# Nanobody swaps against a cytoplasmic protein from unclassified Hydrogenobaculum

Target sequence: MDKKRIENIIFKVSEMLSDPSLDMEVCEEGANPPCVKVTYTTENGSKHQKTIDIMEELSDKSDDEIAKFIVFQTEQFMEEIDSVEYSGE

Starting nanobody, numbered sequentially rather than by an antibody scheme: EVQLVESGGGVVQPGGSLRLSCAASGSISSFDIIAWYRQAPGKQRELVALILSPDLIMSADSVKGRFTISRVNAKDTVYLQMNSLRPEDTALYYCYMWSLRGRNSRYYWGQGTLVTVSS

In silico complex, binder last:
């Protein structure tokens, strides 16, 4: 999967999940599997990062299906981080 | 809205098999992610297997080759076939479904079914 396709998928993710606390970027060239880095900045300014791998089985799906998977993974990641920060009170 | 009810949990010896079922009160064909999670005592909930609609299956490394997720849309039912069970598979198993329409995501959890693997 080439970088241009991943960039198009990230654009589709931004259409599905618009949140100013999120940044997404293509992983470094040569990453195997290809991946997307998600950075979540919480309200207290803490930055949390997750790598979402685009495994070979996933690369054969449509860009919309891959984008939905990334939205799903990102929402799960945000919930995990939010639950830890609340429980620390 | 949609209710998920798991069944099929129980006590089984190591090396045994169980089949979990999750009955939905509505159509499951509209969900983008259908999944099984599990939570063992003192541990965080973890993903076991998922279906990315329509038919991509992904499983956790710890269960690959042993567990199989499947669904029958006509029955609005999701299954987890668990083979070669180990004591570390002991957990409360949850059915989960997720859909995205525009920017609106919706998700549903079942209440869980207990699987205990011990001699």
């Amino acid at each position: 999967m080439d970088k241009k396709r991943i960039e198009n998928i990230i654009f589709k993710v931004s259409e599905m999940l618009s949140d100013p606390s999120l940044d997404m970027e293509v992983c470094e060239e040569g990453a195997n599997p290809p991946c997307v880095k998600v950075t979540y900045t919480t309200e207290n300014g803490s930055k949390h990062q997750k790598t979402i791998d685009i495994m070979e089985e996933l690369s054969d799906k449509s860009d919309d299906e891959i984008a939905k998977f990334i939205v799903f993974q990102t929402e799960q990641f945000m919930e995990e981080i939010d639950s830890v920060e609340y429980s620390g009170e | 809205e949609v209710q998920l009810v798991e069944s099929g949990g129980g006590v089984v010896q190591p090396g045994g098999s169980l089949r979990l079922s999750c009955a939905a009160s509505g159509s499951i064909s509209s969900f983008d992610i259908i999944a099984w999670y599990r939570q063992a005592p003192g541990k965080q909930r973890e993903l076991v297997a998922l279906i990315l609609s329509p038919d991509l299956i992904m499983s956790a490394d710890s269960v690959k080759g042993r567990f199989t997720i499947s669904r029958v849309n006509a029955k609005d039912t999701v299954y987890l076939q668990m083979n070669s069970l180990r004591p570390e598979d002991t957990a409360l198993y949850y059915c989960y479904m997720w859909s995205l329409r525009g920017r609106n995501s919706r998700y549903y959890w079942g209440q869980g079914t207990l699987v205990t693997v011990s001699s």

All structures and binding outcomes here are computational predictions, and none has been measured in the lab.

## Arg106Thr

With Arg106Thr in CDR3, the modelled interface improves over the starting design. Neither arginine nor threonine holds a steady contact with the target, so the contacts don't explain the gain. Replacing a long, charged side chain with a short, branched one might help the loop settle, but that is a guess. This candidate becomes the incumbent, the design that the next swaps are made on and compared with.

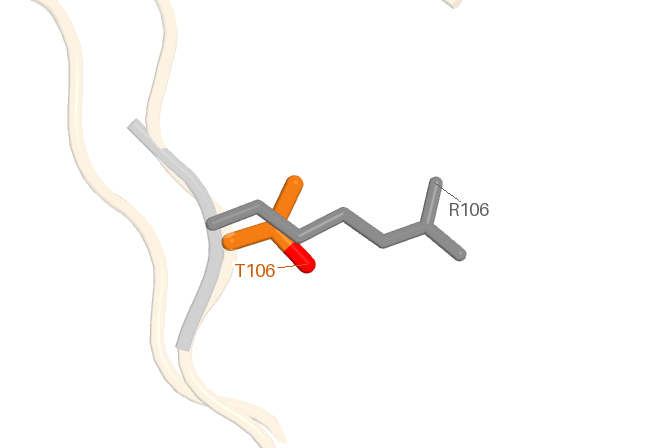
Arg106Thr, with no target residue near enough to draw; close-ups show the old side chain in gray, the new one in orange and target residues in blue. Here and below, any dashes link polar atoms that lie close in one sampled model; some don't hold up in repeat predictions, and the text doesn't count them.

## Ile33Leu + Tyr96Ile + Gly102Leu

Combining Ile33Leu in CDR1 with Tyr96Ile and Gly102Leu in CDR3 makes the modelled interface deteriorate. The binder's Tyr96 does two jobs in the incumbent: it packs against the target's Phe72 and hydrogen-bonds to the target's Gln76. Isoleucine has neither a ring nor a hydroxyl, and it keeps neither contact. Leu33 still rests on Phe72 as Ile33 does, while Leu102 loses the glycine's faint touch on the target's Met16.

Other binder residues move in, with Tyr37 and Tyr107 meeting Phe72 and Arg45 hydrogen-bonding to Gln76, but they don't make up the difference. Losing Tyr96 is the likeliest cause, though it isn't tested alone. The incumbent stays.

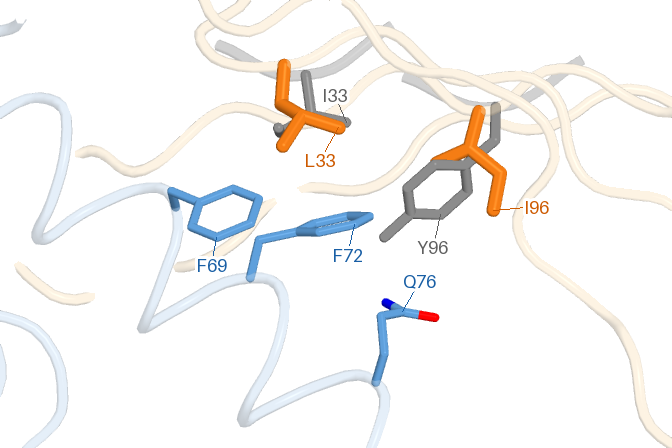
Ile33Leu and Tyr96Ile with the target's Phe69, Phe72 and Gln76.

## Ser53Gly + Pro54Glu

The modelled interface improves with Ser53Gly + Pro54Glu, adjacent swaps in CDR2. Both original residues only graze the target's Glu65. Gly53 still does, and Glu54 has no lasting contact, so no new interaction accounts for the result.

Adding a glycine and removing a proline both give a backbone more freedom, which may let nearby CDR2 residues sit better on the target. Neither swap can take the credit alone, and both join Thr106 in the new incumbent.

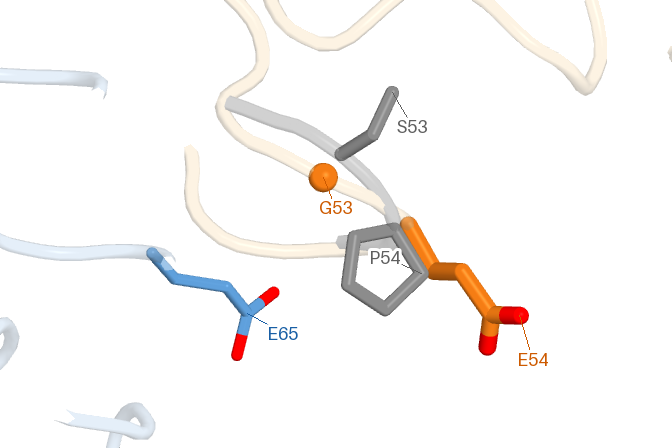
Ser53Gly and Pro54Glu beside the target's Glu65.

## Asp32Ser + Ile33Tyr + Ser105Asn

For Asp32Ser + Ile33Tyr in CDR1, together with Ser105Asn in CDR3, the modelled interface deteriorates sharply. The candidate cannot be placed on the target with confidence, so only the old contacts can be read.

In the incumbent, the binder's Asp32 lies against the target's Lys68 and forms a salt bridge with it, Ile33 packs against the target's Phe72, and Ser105 hydrogen-bonds to the target's Glu75. All of these partners are helical residues. Serine cannot supply the charge, tyrosine may be too bulky, and asparagine changes the reach of the hydrogen bond. Any of these could contribute, and none is kept.

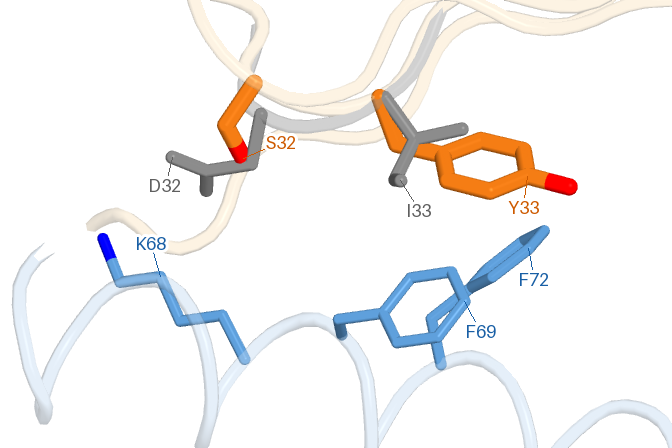
Ile33Tyr and Asp32Ser, laid onto the earlier design's pose, with the target's Lys68, Phe69 and Phe72.

## Met58Ile

Met58Ile in CDR2 leaves the modelled interface about the same. The binder's methionine lies against the target's Leu58 and Phe69. Isoleucine keeps Phe69 and trades Leu58 for the target's Met55. This patch seems to accept either a flexible or a branched hydrophobic side chain, with one nonpolar contact standing in for another. The incumbent keeps its methionine.

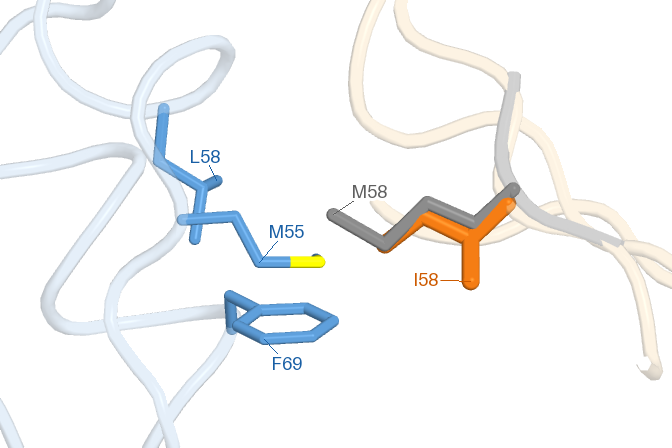
Met58Ile with the target's Met55, Leu58 and Phe69.

## Asp55Lys + Tyr96Pro

Pairing Asp55Lys in CDR2 with Tyr96Pro in CDR3 causes the modelled interface to deteriorate badly. The binder's Asp55 forms a salt bridge with Lys61, in a target loop. With the charge reversed, Lys55 pairs with the target's Asp60 instead. Pro96 keeps neither the Phe72 packing nor the Gln76 hydrogen bond, and it may also distort the base of CDR3.

CDR2 shifts as well. The binder's Leu56 leaves the target's Glu57 and Leu58, and its Leu52 moves from the target's Phe69 to Glu65. The binder's Leu50 and Ile57 pick up Phe72 and Phe69, respectively. These new contacts don't rescue the candidate, and the blame can't be divided between the swaps. The incumbent stands.

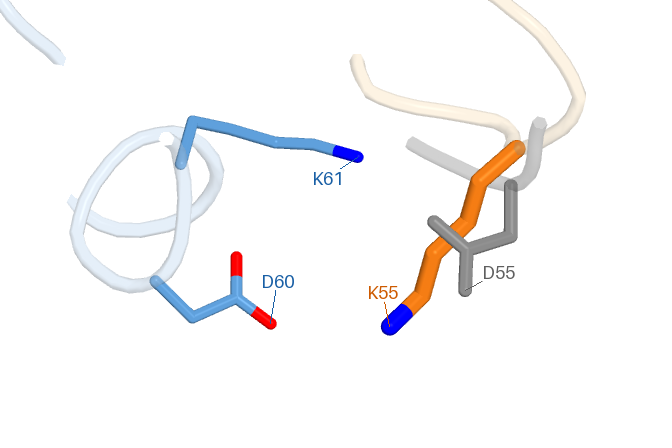
Asp55Lys with the target's Asp60 and Lys61.

## Asp32Glu + Asp55His + Tyr96His

Asp32Glu + Asp55His + Tyr96His touches all three CDRs, and the modelled interface deteriorates severely, leaving no reliable binding arrangement to inspect.

Glutamate keeps the charge that pairs with the target's Lys68 but carries it farther out. Histidine is mostly neutral, making it a poor substitute for aspartate opposite the target's Lys61. At binder position 96, it is shorter and more polar than the tyrosine that spans the target's Phe72 and Gln76. The candidate is dropped without showing whether the mild-looking Asp32Glu would be tolerated alone.

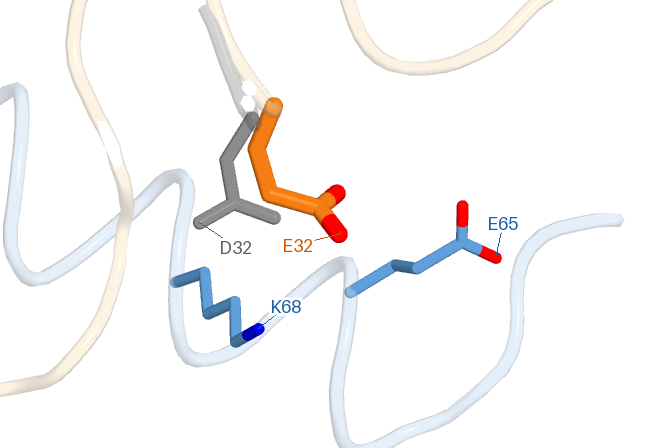
Asp32Glu, superimposed on the earlier design's pose, with the target's Glu65 and Lys68.

## Asp32Trp + Asp55Trp

Under Asp32Trp + Asp55Trp, the modelled interface deteriorates steeply. Both tryptophans reach the target: Trp32 lies against Lys68 and Glu65, and Trp55 against Lys61 and Glu65. Neither can form the salt bridge its aspartate made.

Packing also suffers elsewhere, as the binder's Leu56, Trp98 and Arg103 lose contact with the target's Lys61, Lys68 and Met16, respectively. The likely lesson is that bulk on this charged surface is no replacement for matching charge. The incumbent keeps both aspartates.

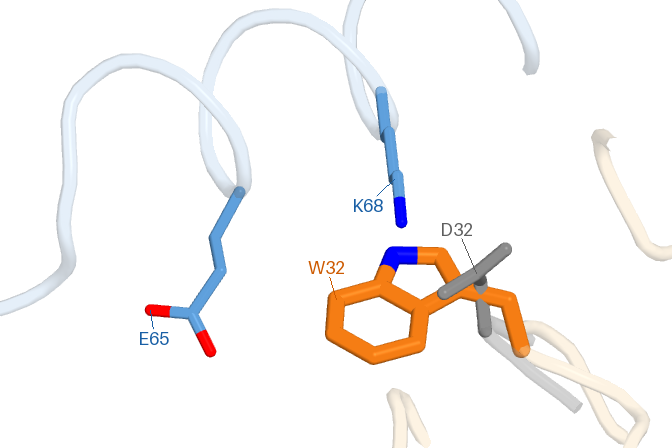
Asp32Trp with the target's Glu65 and Lys68.

## Asp32Asn + Leu50Pro

The modelled interface deteriorates by a wide margin with Asp32Asn in CDR1 and Leu50Pro in CDR2. Asparagine is nearly the same shape as aspartate but uncharged, and it only brushes the target's Lys68, with no salt bridge. The binder's Leu50 lightly touches the target's Phe69 and Phe72, whereas Pro50 makes no steady contact.

It is tempting to blame the charge alone, but proline also removes a backbone hydrogen-bond donor and could disturb the strand leading into the loop. Neither swap is carried forward.

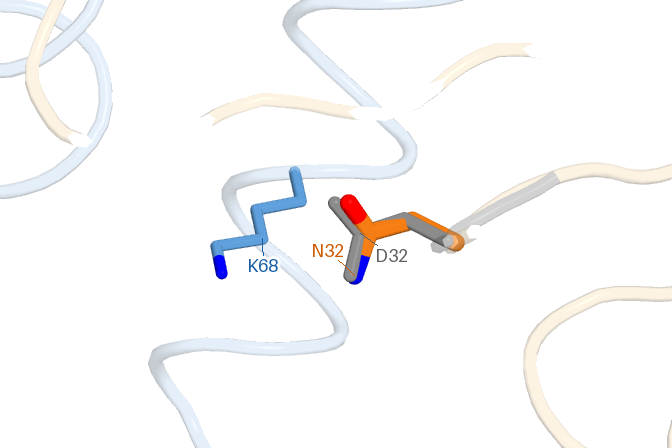
Asp32Asn beside the target's Lys68.

## Ser30Leu + Leu100Ile + Asn104Val

Ser30Leu in CDR1, combined with Leu100Ile + Asn104Val in CDR3, improves the modelled interface. Only position 100 is in steady contact with the target, before or after. Leucine there packs against the target's Met16 and Val71, while isoleucine keeps Met16 and meets Lys68 in place of Val71.

Branching closer to the backbone may suit this spot between helices, and lysine's hydrocarbon stem is a reasonable packing partner. Leu30 and Val104 could instead be helping through loop shape, so the credit belongs to the set. All three enter the incumbent.

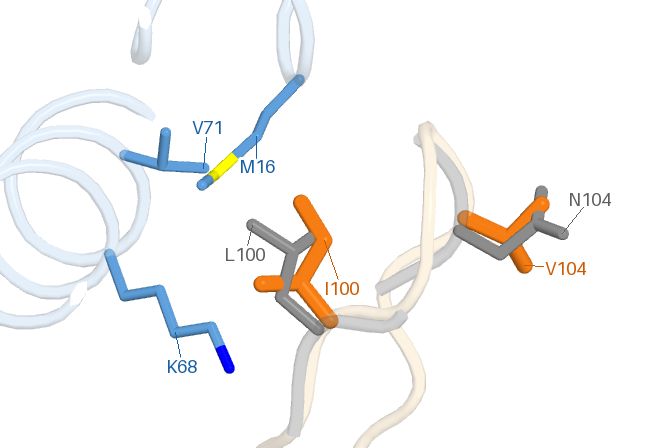
Leu100Ile and Asn104Val with the target's Met16, Lys68 and Val71.

## Ile33Ser

On its own, Ile33Ser in CDR1 makes the modelled interface deteriorate sharply. Serine still touches the target's Phe72, but a small polar side chain offers the ring much less hydrophobic surface than isoleucine. Nearby, the binder's Leu50 settles onto the target's Phe69 and Phe72, and its Met58 loses the target's Leu58.

That rearrangement suggests Ile33 fills a space that keeps the surrounding packing in register. A contact can evidently survive while losing much of its value. The incumbent retains Ile33.

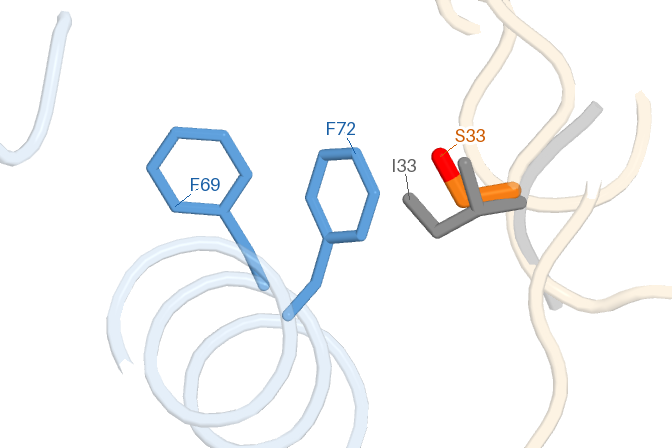
Ile33Ser with the target's Phe69 and Phe72.

## Arg101Glu

With Arg101Glu in CDR3, the modelled interface is essentially unchanged. The binder's arginine sits close to the target's Lys68, positive charge beside positive charge, so reversing it looks attractive on paper. Yet glutamate forms no steady contact, and removing the apparent repulsion brings no clear gain. Arg101 stays.

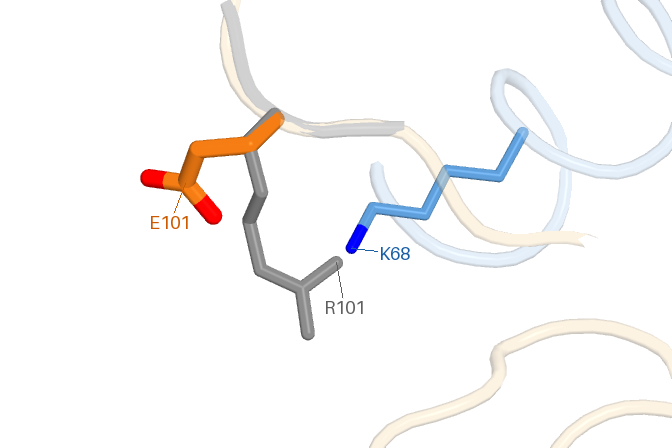
Arg101Glu near the target's Lys68.

## Arg101Ser

The modelled interface also holds level with Arg101Ser. Serine removes the like charge near the target's Lys68 and makes no lasting contact of its own. Since positive, negative and neutral side chains all fare similarly, this binder position probably contributes little, perhaps because water screens the charges. The incumbent is unchanged.

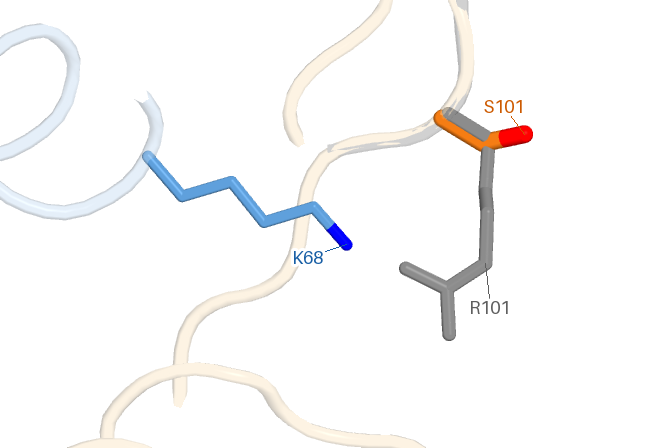
Arg101Ser near the target's Lys68.

## Asp55Trp

When Asp55Trp is the only swap, the modelled interface deteriorates heavily. The salt bridge to the target's Lys61 disappears, and this time the tryptophan finds no steady partner at all.

This shows that changing binder position 55 is enough for a large predicted loss. It fits the earlier candidates carrying lysine, histidine or tryptophan here, all of which give up a short acidic side chain for something larger. Lost charge is the natural explanation, although added bulk may matter too. Asp55 remains.

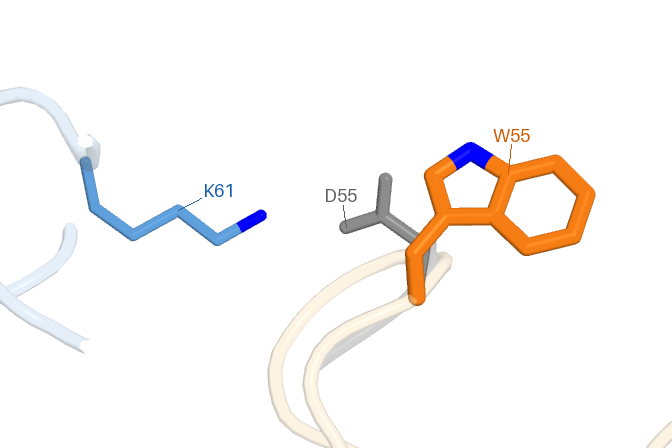
Asp55Trp beside the target's Lys61.

## Arg103Lys

Arg103Lys in CDR3 makes no appreciable difference to the modelled interface. The binder's arginine lies along the target's Glu15 and Met16 and hydrogen-bonds to the backbone of Glu15. Lysine preserves all of this and adds a hydrogen bond to the backbone of the target's Ser14.

Both residues offer a long stem with a positive, hydrogen-donating tip, which probably explains why they are interchangeable here. The extra bond gives no clear advantage, so the incumbent keeps arginine.

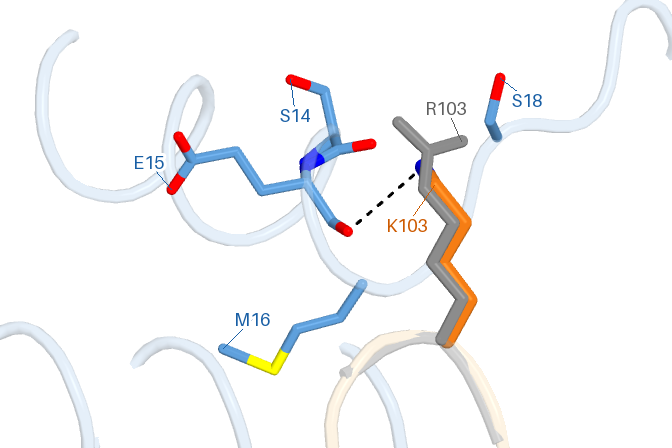
Arg103Lys with the target's Ser14, Glu15, Met16 and Ser18.

## Asp32Ser + Leu52Val

With Asp32Ser in CDR1 and Leu52Val in CDR2, the modelled interface deteriorates. Ser32 makes only glancing contact with the target's Lys68 and forms no salt bridge. Val52, though shorter than leucine, still reaches the target's Phe69. The binder's Met58 slips off the target's Leu58, and its Arg101 is no longer close to Lys68.

The missing salt bridge is a plausible cause, in line with the other candidates that replace Asp32, but the smaller valine may share responsibility. Neither swap is adopted.

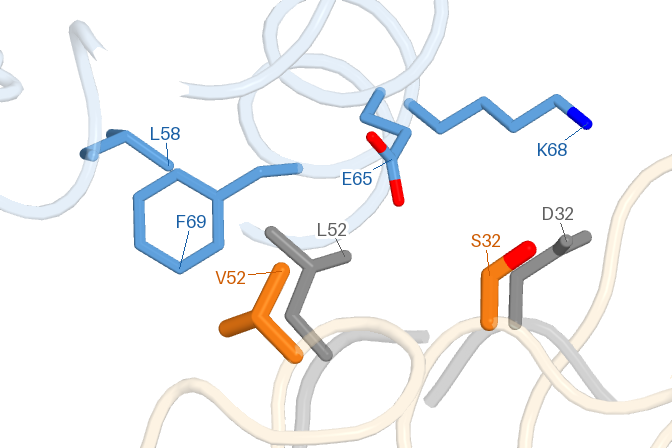
Leu52Val and Asp32Ser with the target's Leu58, Glu65, Lys68 and Phe69.

## The final design and what the target wants

The best design overall carries Ser30Leu + Ser53Gly + Pro54Glu + Leu100Ile + Asn104Val + Arg106Thr. Its modelled interface improves greatly over the start and is predicted with confidence.

Final nanobody: EVQLVESGGGVVQPGGSLRLSCAASGSISLFDIIAWYRQAPGKQRELVALILGEDLIMSADSVKGRFTISRVNAKDTVYLQMNSLRPEDTALYYCYMWSIRGRVSTYYWGQGTLVTVSS

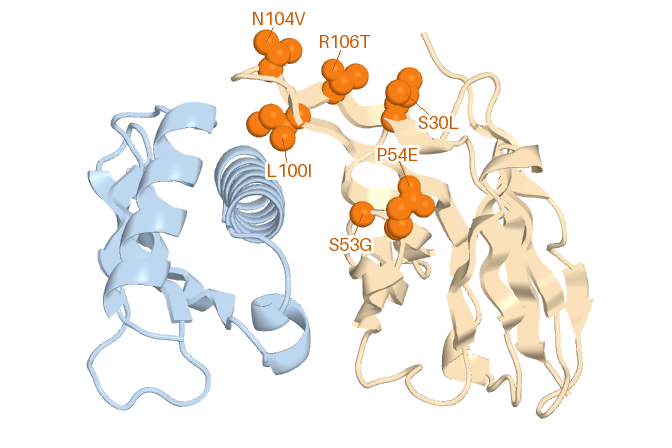
The whole final complex, with the target in pale blue, the binder in pale orange and side chains that differ from the start as orange spheres.

The predictions favor hydrophobic cover for the target's helical Phe69 and Phe72. The binder's Ile33, Tyr96 and Trp98 meet Phe72, while Leu52 and Met58 meet Phe69, and Leu56 extends the packing to the target's Glu57, Leu58 and Lys61. Binder position 33 appears to need a substantial aliphatic side chain, and position 58 accepts methionine or isoleucine.

Around that patch, they favor the binder's Asp55 opposite the target's Lys61 and Asp32 opposite Lys68. The evidence is firmer for Asp55, since Asp32 is only ever changed alongside other residues. The binder's Tyr37 and Tyr96 hydrogen-bond to the target's Gln76, and its Trp98 and Ser105 to Glu75, though none is tested singly. Near the target's Met16, the predictions favor an aliphatic residue at binder position 100 and accept arginine or lysine at 103.

The swaps to avoid are those that remove either aspartate's charge, make Ile33 small and polar, or give up Tyr96's combined ring and hydroxyl. Changing the charge at binder position 101 offers little. The predicted gains come from candidates that leave the core contacts in place and mostly alter loop residues with little or no direct contact with the target.